# Reading a nanobody interface on the antirestriction protein ArdA

The target is the antirestriction protein ArdA from Rhodobacterales, possibly a single domain of it.

Target sequence: MPSTAGQSDSTSLVLYAQPYDISATGFYFHDYAEYRSKAKTCRNAYGDPVEEYDLQFIDGEPIDCALAAAIGLTQANCKAFFEAVRSWDDDDDKLRVIIAVGDCGYSFDDSTKADDFDVDIYDVESFVELAQLFIDEGVFGSLGDLPYAYIDFQAIARDLTIDYSELEIDGRTIIYRCG

Starting design, a nanobody, with residues numbered sequentially along the chain: QVQLQESGGGLVMTGGSLRLSCAVSGRTSIINSMAWFRQAPGKEREFVSGMRWKGGKTYSADSVKDRFTISRDKTKNTVYLQMNSLKPEDTAVYYCAARTILGILSRASASDFFYWGQGTQVTVSS

This is the structural model for those sequences.
């Protein structure tokens, strides 16, 4: 039996399986094995098995809630969702996937890796801050002798909104560009 | 806006330990990740170890992962590289660097880092 070293406790993650059959009672679950076990025994008021559920994120880390929303959590991707939450212990990897899948049109499945996507992401609080960052880093090339005080950062910030988008997640403002 | 200052380099015997420090100042809120790079004479600058600024997740190159540990003191805005079991091949100038783009920590390229310290020499004698 393999060691449990490096495996995180997921008891803080709570999902709910809501049967589409209104005569059946739903159940809470915390990992994929529990989902399989409880779904196997779920019956409606007539004793018939319940096979279709609306899966709902109830409680857990804000980043995992955003991941569930980005992938459109369903019975079909539920296993992959739990595996991603368990194996991606870097919130920034989860954030890349959230943006790529939720906003940039990439697909999510069992083979998805955080580095599969061509997205540029910045932790900045505004487009003016992004403009300042890009000037400082030379993204627009050399500006020669132009003093910093003469740069119209508001105009640059407006131009950046053509290619860049903004979102807020887990108290962080994120500005990103799809590739 | 971000300034980096390394310290702690020096001469050490094979098998010894050394702790490098990197003082971080300026607009630290824009930093996504910090890394240590090293450059031996005649060689290209290579990634040693990196960490997320906010989340603290770390990654180290395979050649050093069992011997070097990157860490951070949030109260001092200081990043450390603890180097144990040093070998002569660890001799290099070590650089602290900062990256603002949210990239993959395990695939950090020197070209993604805009902010660099001046470097600190580490020499491991046999």
């Amino acid at each position: 039996m393999p060691s449990t070293a490096g495996q995180s406790d997921s008891t803080s993650l709570v999902l709910y399986a809501q049967p589409y059959d209104i005569s059946a009672t739903g159940f809470y679950f915390h990992d994929y094995a529990e989902y399989r076990s409880k779904a196997k025994t779920c019956r409606n008021a007539y004793g018939d098995p319940v096979e279709e559920y609306d899966l709902q994120f109830i409680d857990g880390e804000p980043i995992d809630c955003a991941l569930a929303a980005a992938i459109g959590l369903t019975q079909a991707n539920c296993k992959a969702f739990f595996e991603a939450v368990r194996s991606w212990d870097d919130d920034d990897d989860k954030l890349r996937v959230i943006i790529a899948v939720g906003d940039c049109g990439y697909s999510f499945d069992d083979s998805t890796k955080a580095d599969d996507f061509d997205v540029d992401i910045y932790d900045v609080e505004s487009f003016v801050e992004l403009a300042q960052l890009f000037i400082d880093e030379g993204v627009f090339g050399s500006l020669g002798d132009l003093p910093y005080a003469y740069i119209d950062f508001q105009a640059i910030a407006r131009d950046l909104t053509i290619d860049y988008s903004e979102l807020e997640i887990d108290g962080r403002t994120i500005i990103y560009r799809c590739g | 806006q971000v300034q980096l200052q390394e310290s702690g380099g020096g001469l050490v015997m094979t098998g010894g330990s050394l702790r490098l420090s990197c003082a971080v100042s300026g607009r630290t809120s824009i930093i996504n990740s910090m890394a240590w790079f090293r450059q031996a004479p005649g060689k290209e600058r290579e990634f040693v170890s990196g960490m997320r600024w906010k989340g603290g997740k770390t990654y180290s190159a395979d050649s050093v992962k069992d011997r070097f540990t990157i860490s951070r003191d949030k109260t001092k805005n200081t990043v450390y590289l603890q180097m144990n079991s040093l070998k002569p091949e660890d001799t290099a100038v070590y650089y602290c660097a900062a990256r603002t783009i949210l990239g993959i920590l395990s695939r950090a390229s020197a070209s993604d880092f805009f902010y660099w310290g001046q470097g600190t020499q580490v020499t491991v004698s046999s």

The structures and binding outcomes described here are all computed estimates, and only experiments could confirm them.

## CDR3 and its flanks

The first candidate carried four changes to the starting design: S29K + L102H + R107G + F114L. Its affinity for the target was predicted to fall far below that of the starting design, which stayed the working design. In that design, the binder's Leu102 sat against the target's Asp92, Arg96 and Ile121, Arg107 formed a salt bridge with Asp115, and Phe114 lay against Glu137. Ser29 made only slight contact with Asp123. The model could not place the new side chains with confidence. Losing Arg107's positive charge beside an aspartate may have hurt, but the four changes came together, so none can be blamed alone.

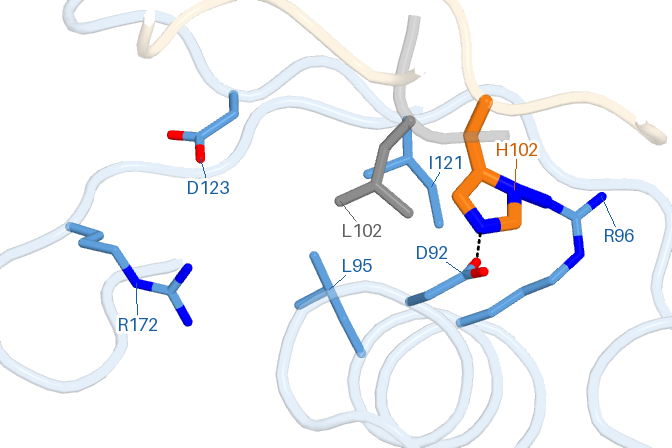
Close-up of L102H, with the old side chain in gray, the new one in orange and target residues Asp92, Arg96 and Ile121 among those in blue. The close-ups each come from a single predicted structure, whose polar contacts are dashed; the text goes by what most predictions agree on, which may be fewer bonds.

Next came I104F, also in CDR3. With this change in the binder, the target was predicted to find it a looser partner, so Ile104 stayed. The isoleucine had rested against the target's Arg96, Ala114 and Asp115. Phenylalanine kept all three contacts and added Asp93, so the contact pattern does not explain the loss. Perhaps the larger ring simply fits this spot less well.

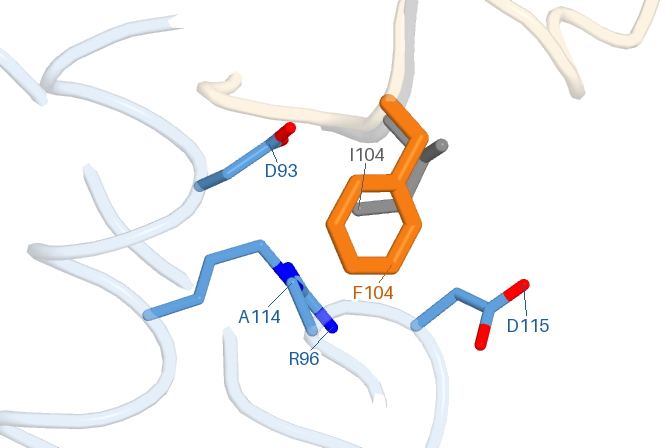
Close-up of I104F beside target residues Asp93, Arg96, Ala114 and Asp115.

T100S trimmed one methyl group from a CDR3 side chain. With it present, the binder's hold on the target was predicted to tighten, and the change was carried forward. Both Thr100 and Ser100 touched the target's Leu133 and hydrogen-bonded to Glu137. Nearby, the binder's Tyr115 gained a hydrogen bond to Glu137, while Ile101 lost its contact with Asp120. The smaller serine may have let its surroundings settle a little differently while keeping the useful hydroxyl.

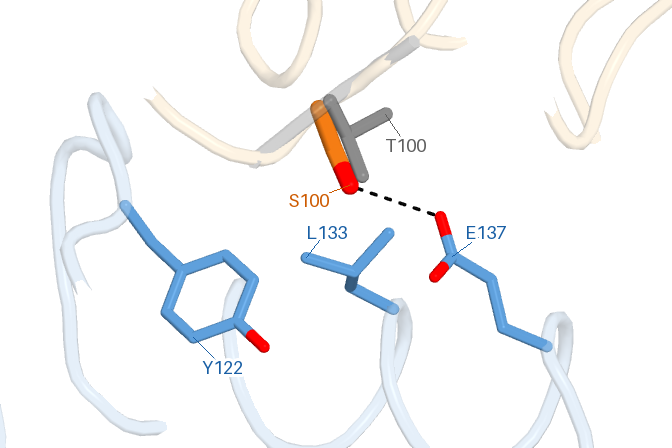
Close-up of T100S near target residues Tyr122, Leu133 and Glu137.

I104F was then tried again, now alongside Ser100. The predicted call was worse, and the working design kept Ile104. Phenylalanine again reached the target's Asp93 while holding on to Ala114 and Asp115, and the binder's Ile101 regained Asp120. Extra contacts did not bring a better prediction here either, which again fits a ring too bulky for the site.

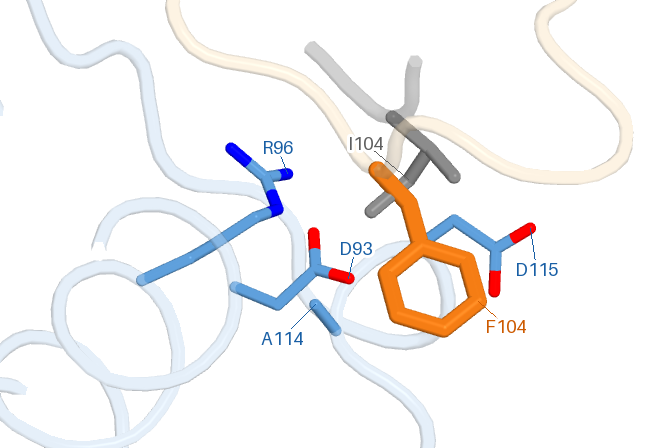
Close-up of I104F in the Ser100 background, with target residues Asp93, Arg96, Ala114 and Asp115.

F114Y added a hydroxyl to an aromatic ring near the end of CDR3. Predicted affinity stayed about level with the working design, so the change was not adopted. Phe114 had lain against the target's Asp136 and Glu137. Tyr114 did the same, and its side chain also hydrogen-bonded to the backbone of Asp136. That bond brought no clear predicted gain, perhaps because the ring was already doing most of the work.

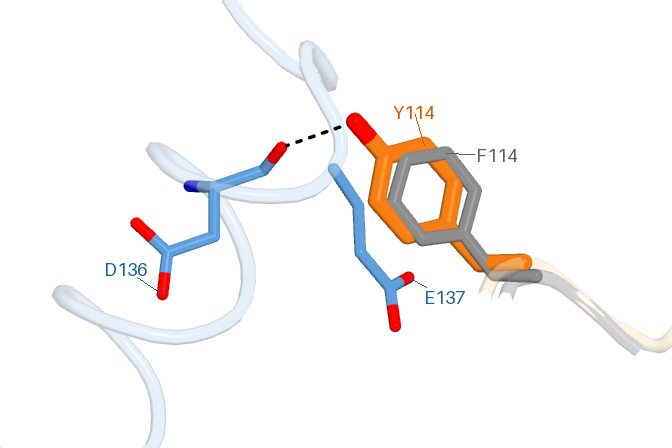
Close-up of F114Y beside target residues Asp136 and Glu137.

## The centre of CDR3

L102D put a negative charge at the middle of the loop. A binder built with it was predicted to be a far looser partner, and Leu102 was kept. Leucine covered the target's Asp92, Arg96 and Ile121, while its backbone hydrogen-bonded to Arg96 and to the backbone of Ile121. No confident placement emerged for Asp102. A likely reason is that an acidic side chain gives up the greasy contact with Ile121 and is repelled by Asp92.

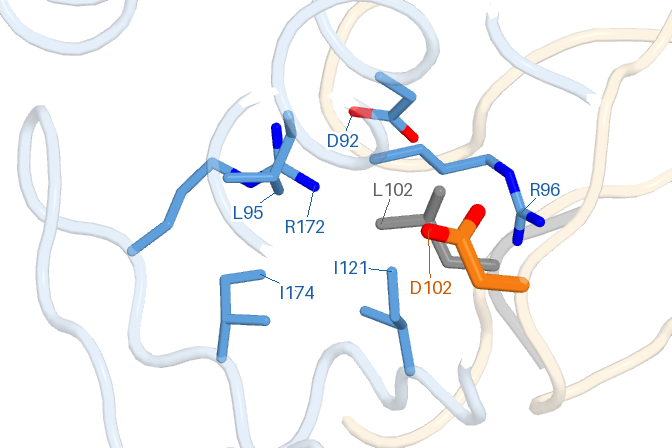
Close-up of L102D, the variant laid onto the earlier design's pose, near target residues Asp92, Arg96 and Ile121.

I101S changed the neighbouring residue. With serine there, the binder's hold was predicted to loosen greatly, so the working design did not change. Both side chains touched the target's Tyr122, but serine is shorter and more polar, and probably covers that ring less well. Contacts also disappeared elsewhere: a backbone hydrogen bond from the binder's Gln1 to Asp136, one from Asn32 to Asp92, and the salt bridge between Lys57 and Asp89.

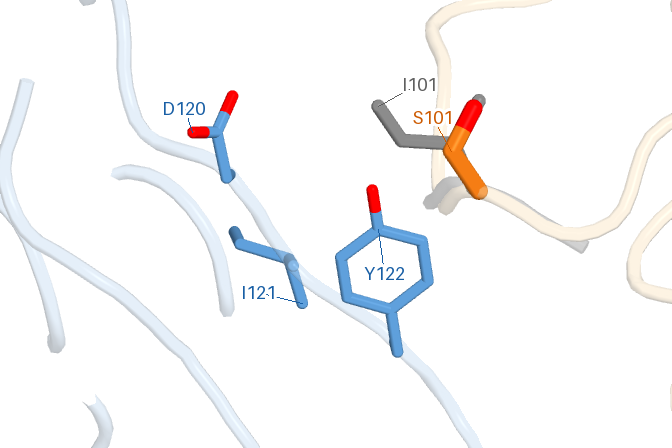
Close-up of I101S near target residues Asp120, Ile121 and Tyr122.

L102R tested the opposite charge at position 102. The predicted call was far worse, and leucine stayed. This was no simple loss of contact: Arg102 formed salt bridges with the target's Asp92 and Asp123, hydrogen-bonded to the backbone of Asp91 and kept the loop's backbone bonds. However, it also sat close to the target's Arg172, a like charge, and the binder's Arg52 lost its salt bridges with Asp90 and Asp93. Repulsion from Arg172 may be part of the cost.

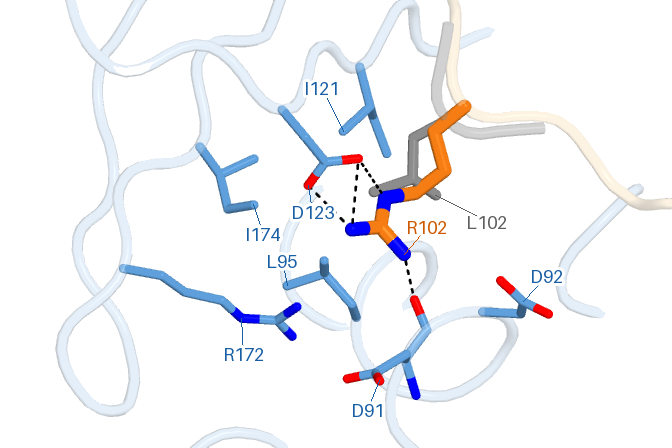
Close-up of L102R with target residues Asp91, Asp92, Asp123 and Arg172 among those drawn.

I104E replaced a greasy side chain with an acidic one. Affinity was predicted to drop far below the working design, and Ile104 was retained. The isoleucine touched the target's Ala114 and Asp115; Glu104 kept only Asp115, which carries the same negative charge. Repulsion between the two is the simplest explanation, although the binder's Arg27 also lost its salt bridge with Asp136.

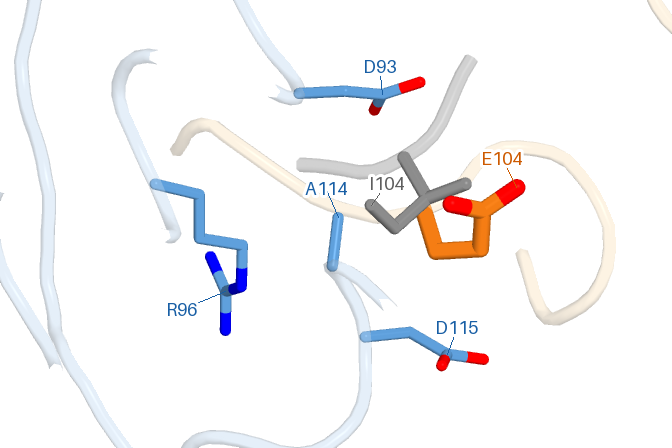
Close-up of I104E beside target residues Asp93, Arg96, Ala114 and Asp115.

L102P kept the side chain greasy but altered the backbone. With proline in place, the target was predicted to find the binder a far looser partner, so Leu102 remained. The model gave no trustworthy position for Pro102. Proline is rigid and lacks the backbone hydrogen that other residues carry, so it may have upset the backbone pairing with Arg96 and Ile121.

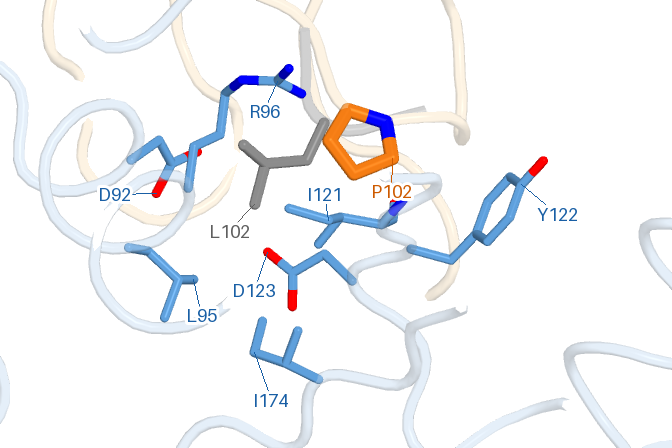
Close-up of L102P, the variant laid onto the earlier design's pose, near target residues Asp92, Arg96 and Ile121.

## The basic residues of CDR2, and Ile104 again

R52G removed a whole side chain from CDR2. Without the arginine, the binder's hold was predicted to loosen, and Arg52 was kept. It had formed salt bridges with the target's Asp90, Asp92 and Asp93, whereas Gly52 made no lasting contact. Losing a positive charge amid three aspartates is a plausible reason.

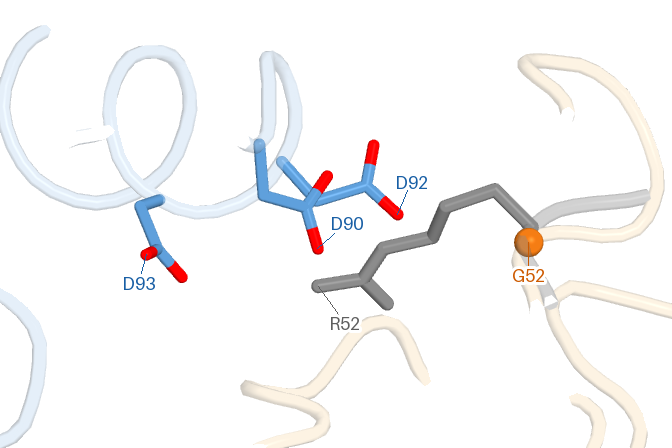
Close-up of R52G facing target residues Asp90, Asp92 and Asp93.

K54F swapped another CDR2 charge for an aromatic ring. The predicted call was far worse, so lysine stayed. Lys54 paired with the target's Asp123 through a salt bridge and also hydrogen-bonded to its backbone. Phe54 had no confident placement, and a ring without charge cannot replace that salt bridge.

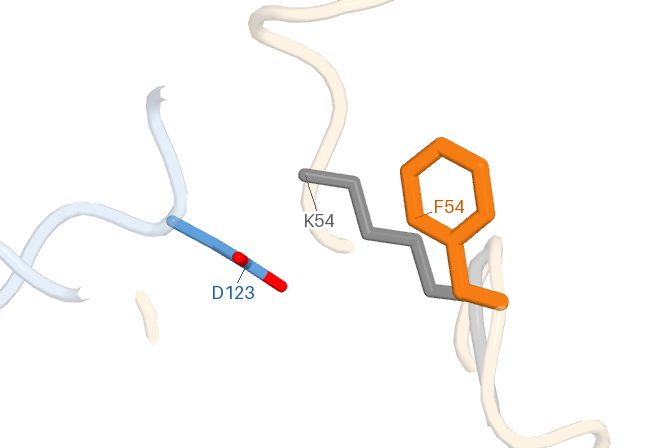
Close-up of K54F, the variant laid onto the earlier design's pose, beside target residue Asp123.

I104Q returned to CDR3 with a polar, uncharged side chain. Its affinity was predicted to fall far below the working design, which kept Ile104. Gln104 still touched the target's Asp115 but lost Ala114, and the binder's Lys54 lost part of its grip on Asp123. Polarity seems a poor match for a spot where isoleucine met the small, greasy alanine.

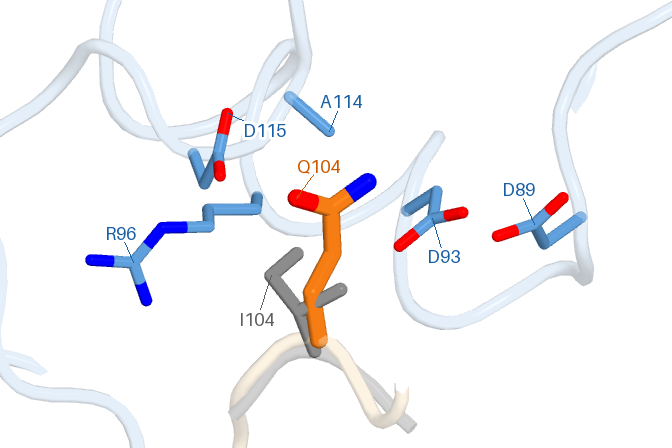
Close-up of I104Q near target residues Asp93, Arg96, Ala114 and Asp115, with Asp89 also drawn.

## CDR1 and the loops beside it

The next candidate combined S33Y + K54R + G56K + I101K. The target was predicted to find it a looser partner, and none of the four was carried forward. Lys101 gained a salt bridge with the target's Asp120 and kept Tyr122, while Arg54 held Asp123 but came close to the like-charged Arg172. Tyr33 made no steady contact, and Lys56 only grazed Asp90. Crowding of positive charge may have contributed, but the changes cannot be separated.

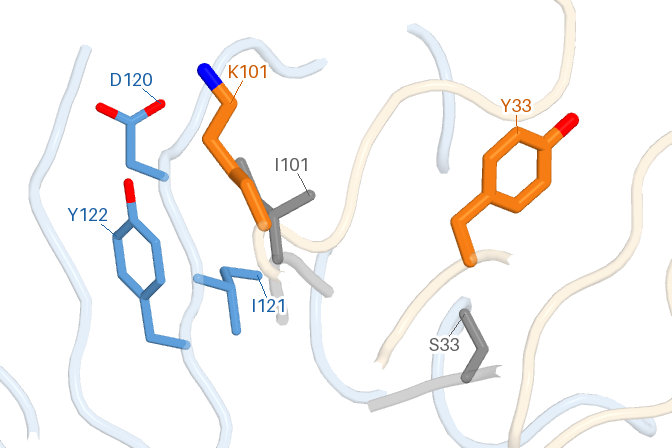
Close-up of I101K and S33Y with target residues Asp120, Ile121 and Tyr122.

R27N removed a charge from CDR1. The binder's predicted hold stayed about the same, and Arg27 was left in place. The arginine had touched the target's Gln132 and paired with Asp136; Asn27 made only faint contact with Glu129. This salt bridge, probably near the edge of the interface, seems to have added little.

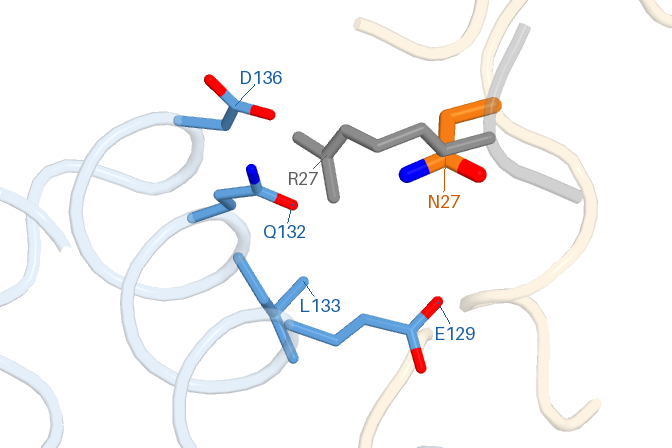
Close-up of R27N near target residues Glu129, Gln132, Leu133 and Asp136.

S29F placed an aromatic ring in CDR1. The predicted call was better, and Phe29 joined Ser100 in the working design. Ser29 had hydrogen-bonded to the target's Glu129. Phe29 gave up that bond but lay across Glu129 and Gln132, and the binder's Arg27 gained contact with Tyr148. The larger surface of the ring probably more than repaid the lost bond.

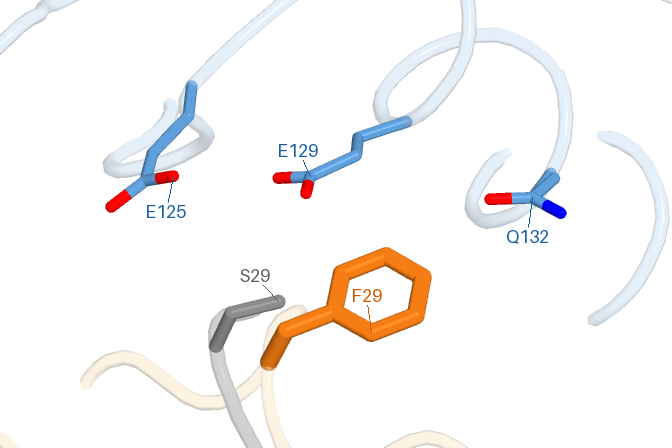
Close-up of S29F beside target residues Glu125, Glu129 and Gln132.

F114L tested whether any greasy side chain would do at position 114. Predicted affinity fell below the working design, and the phenylalanine stayed. Both residues touched the target's Glu137, so the contacts alone do not settle the matter. Leucine lacks the flat aromatic ring, which may be what counts.

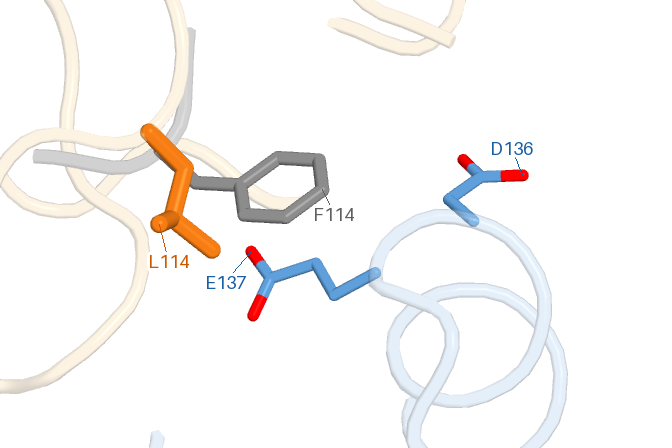
Close-up of F114L near target residues Asp136 and Glu137.

## CDR2 and CDR3 together

K57N + I101R + G103L + F114Y changed both loops at once. The target was predicted to find this candidate a tighter partner, and all four changes were adopted. Lys57 had a salt bridge with the target's Asp89; Asn57 instead hydrogen-bonded to that residue's backbone and to Asp90. Arg101 paired with Asp120 and kept Tyr122, Leu103 added little direct contact, and Tyr114 still lay against Glu137. Arg101's charge suits its acidic neighbour, but no single change can claim the gain.

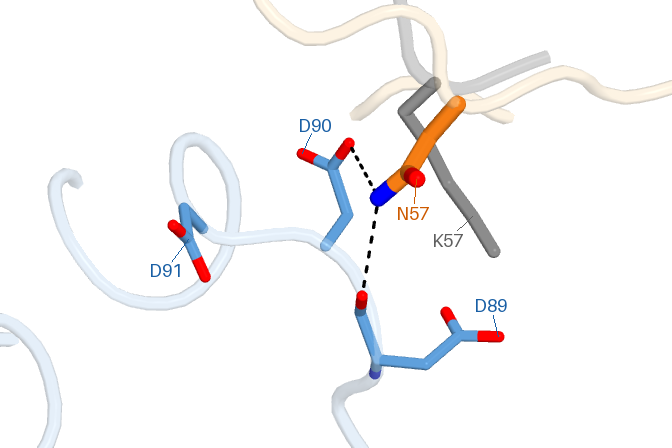
Close-up of K57N beside target residues Asp89, Asp90 and Asp91.

That candidate was the best overall. It carried S29F + K57N + T100S + I101R + G103L + F114Y, and its predicted binding was far better than the starting design's.

Final design: QVQLQESGGGLVMTGGSLRLSCAVSGRTFIINSMAWFRQAPGKEREFVSGMRWKGGNTYSADSVKDRFTISRDKTKNTVYLQMNSLKPEDTAVYYCAARSRLLILSRASASDFYYWGQGTQVTVSS

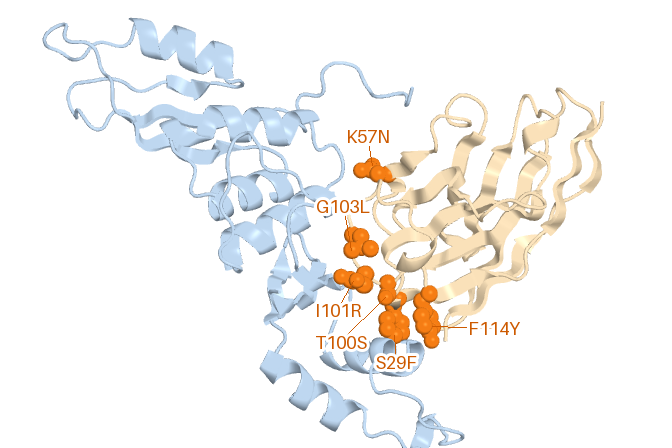
The whole final complex, with the target in pale blue, the binder in pale orange and the side chains that differ from the start as orange spheres.

## What this target wants from a binder

The predictions favor a binder that meets an acidic surface with well-placed positive charge around a small greasy core. That core is Leu102 and Ile104. Histidine at 102 was tried only in a group, but aspartate, arginine and proline each did badly alone, so leucine with its backbone pairing intact looks best. At 104, phenylalanine, glutamate and glutamine all lost ground, which favors keeping isoleucine.

In CDR2, Arg52 facing Asp90, Asp92 and Asp93, and Lys54 facing Asp123, look worth keeping. Arginine at 54 remains unresolved. Not every charge matters equally, since Arg27 could go at little predicted cost.

Around the core, the predictions favor an aromatic ring at 29, a small hydroxyl residue at 100 and an aromatic one at 114, where tyrosine and phenylalanine scored alike. Position 101 disfavors serine. Arginine there, like asparagine at 57 and leucine at 103, belonged to a successful group, so its own share is unknown.

The things to avoid are acidic side chains facing the target's aspartates, extra positive charge near Arg172, and anything that disturbs the backbone at Leu102. More contacts did not always mean a better prediction, so fit and charge deserve as much attention as reach.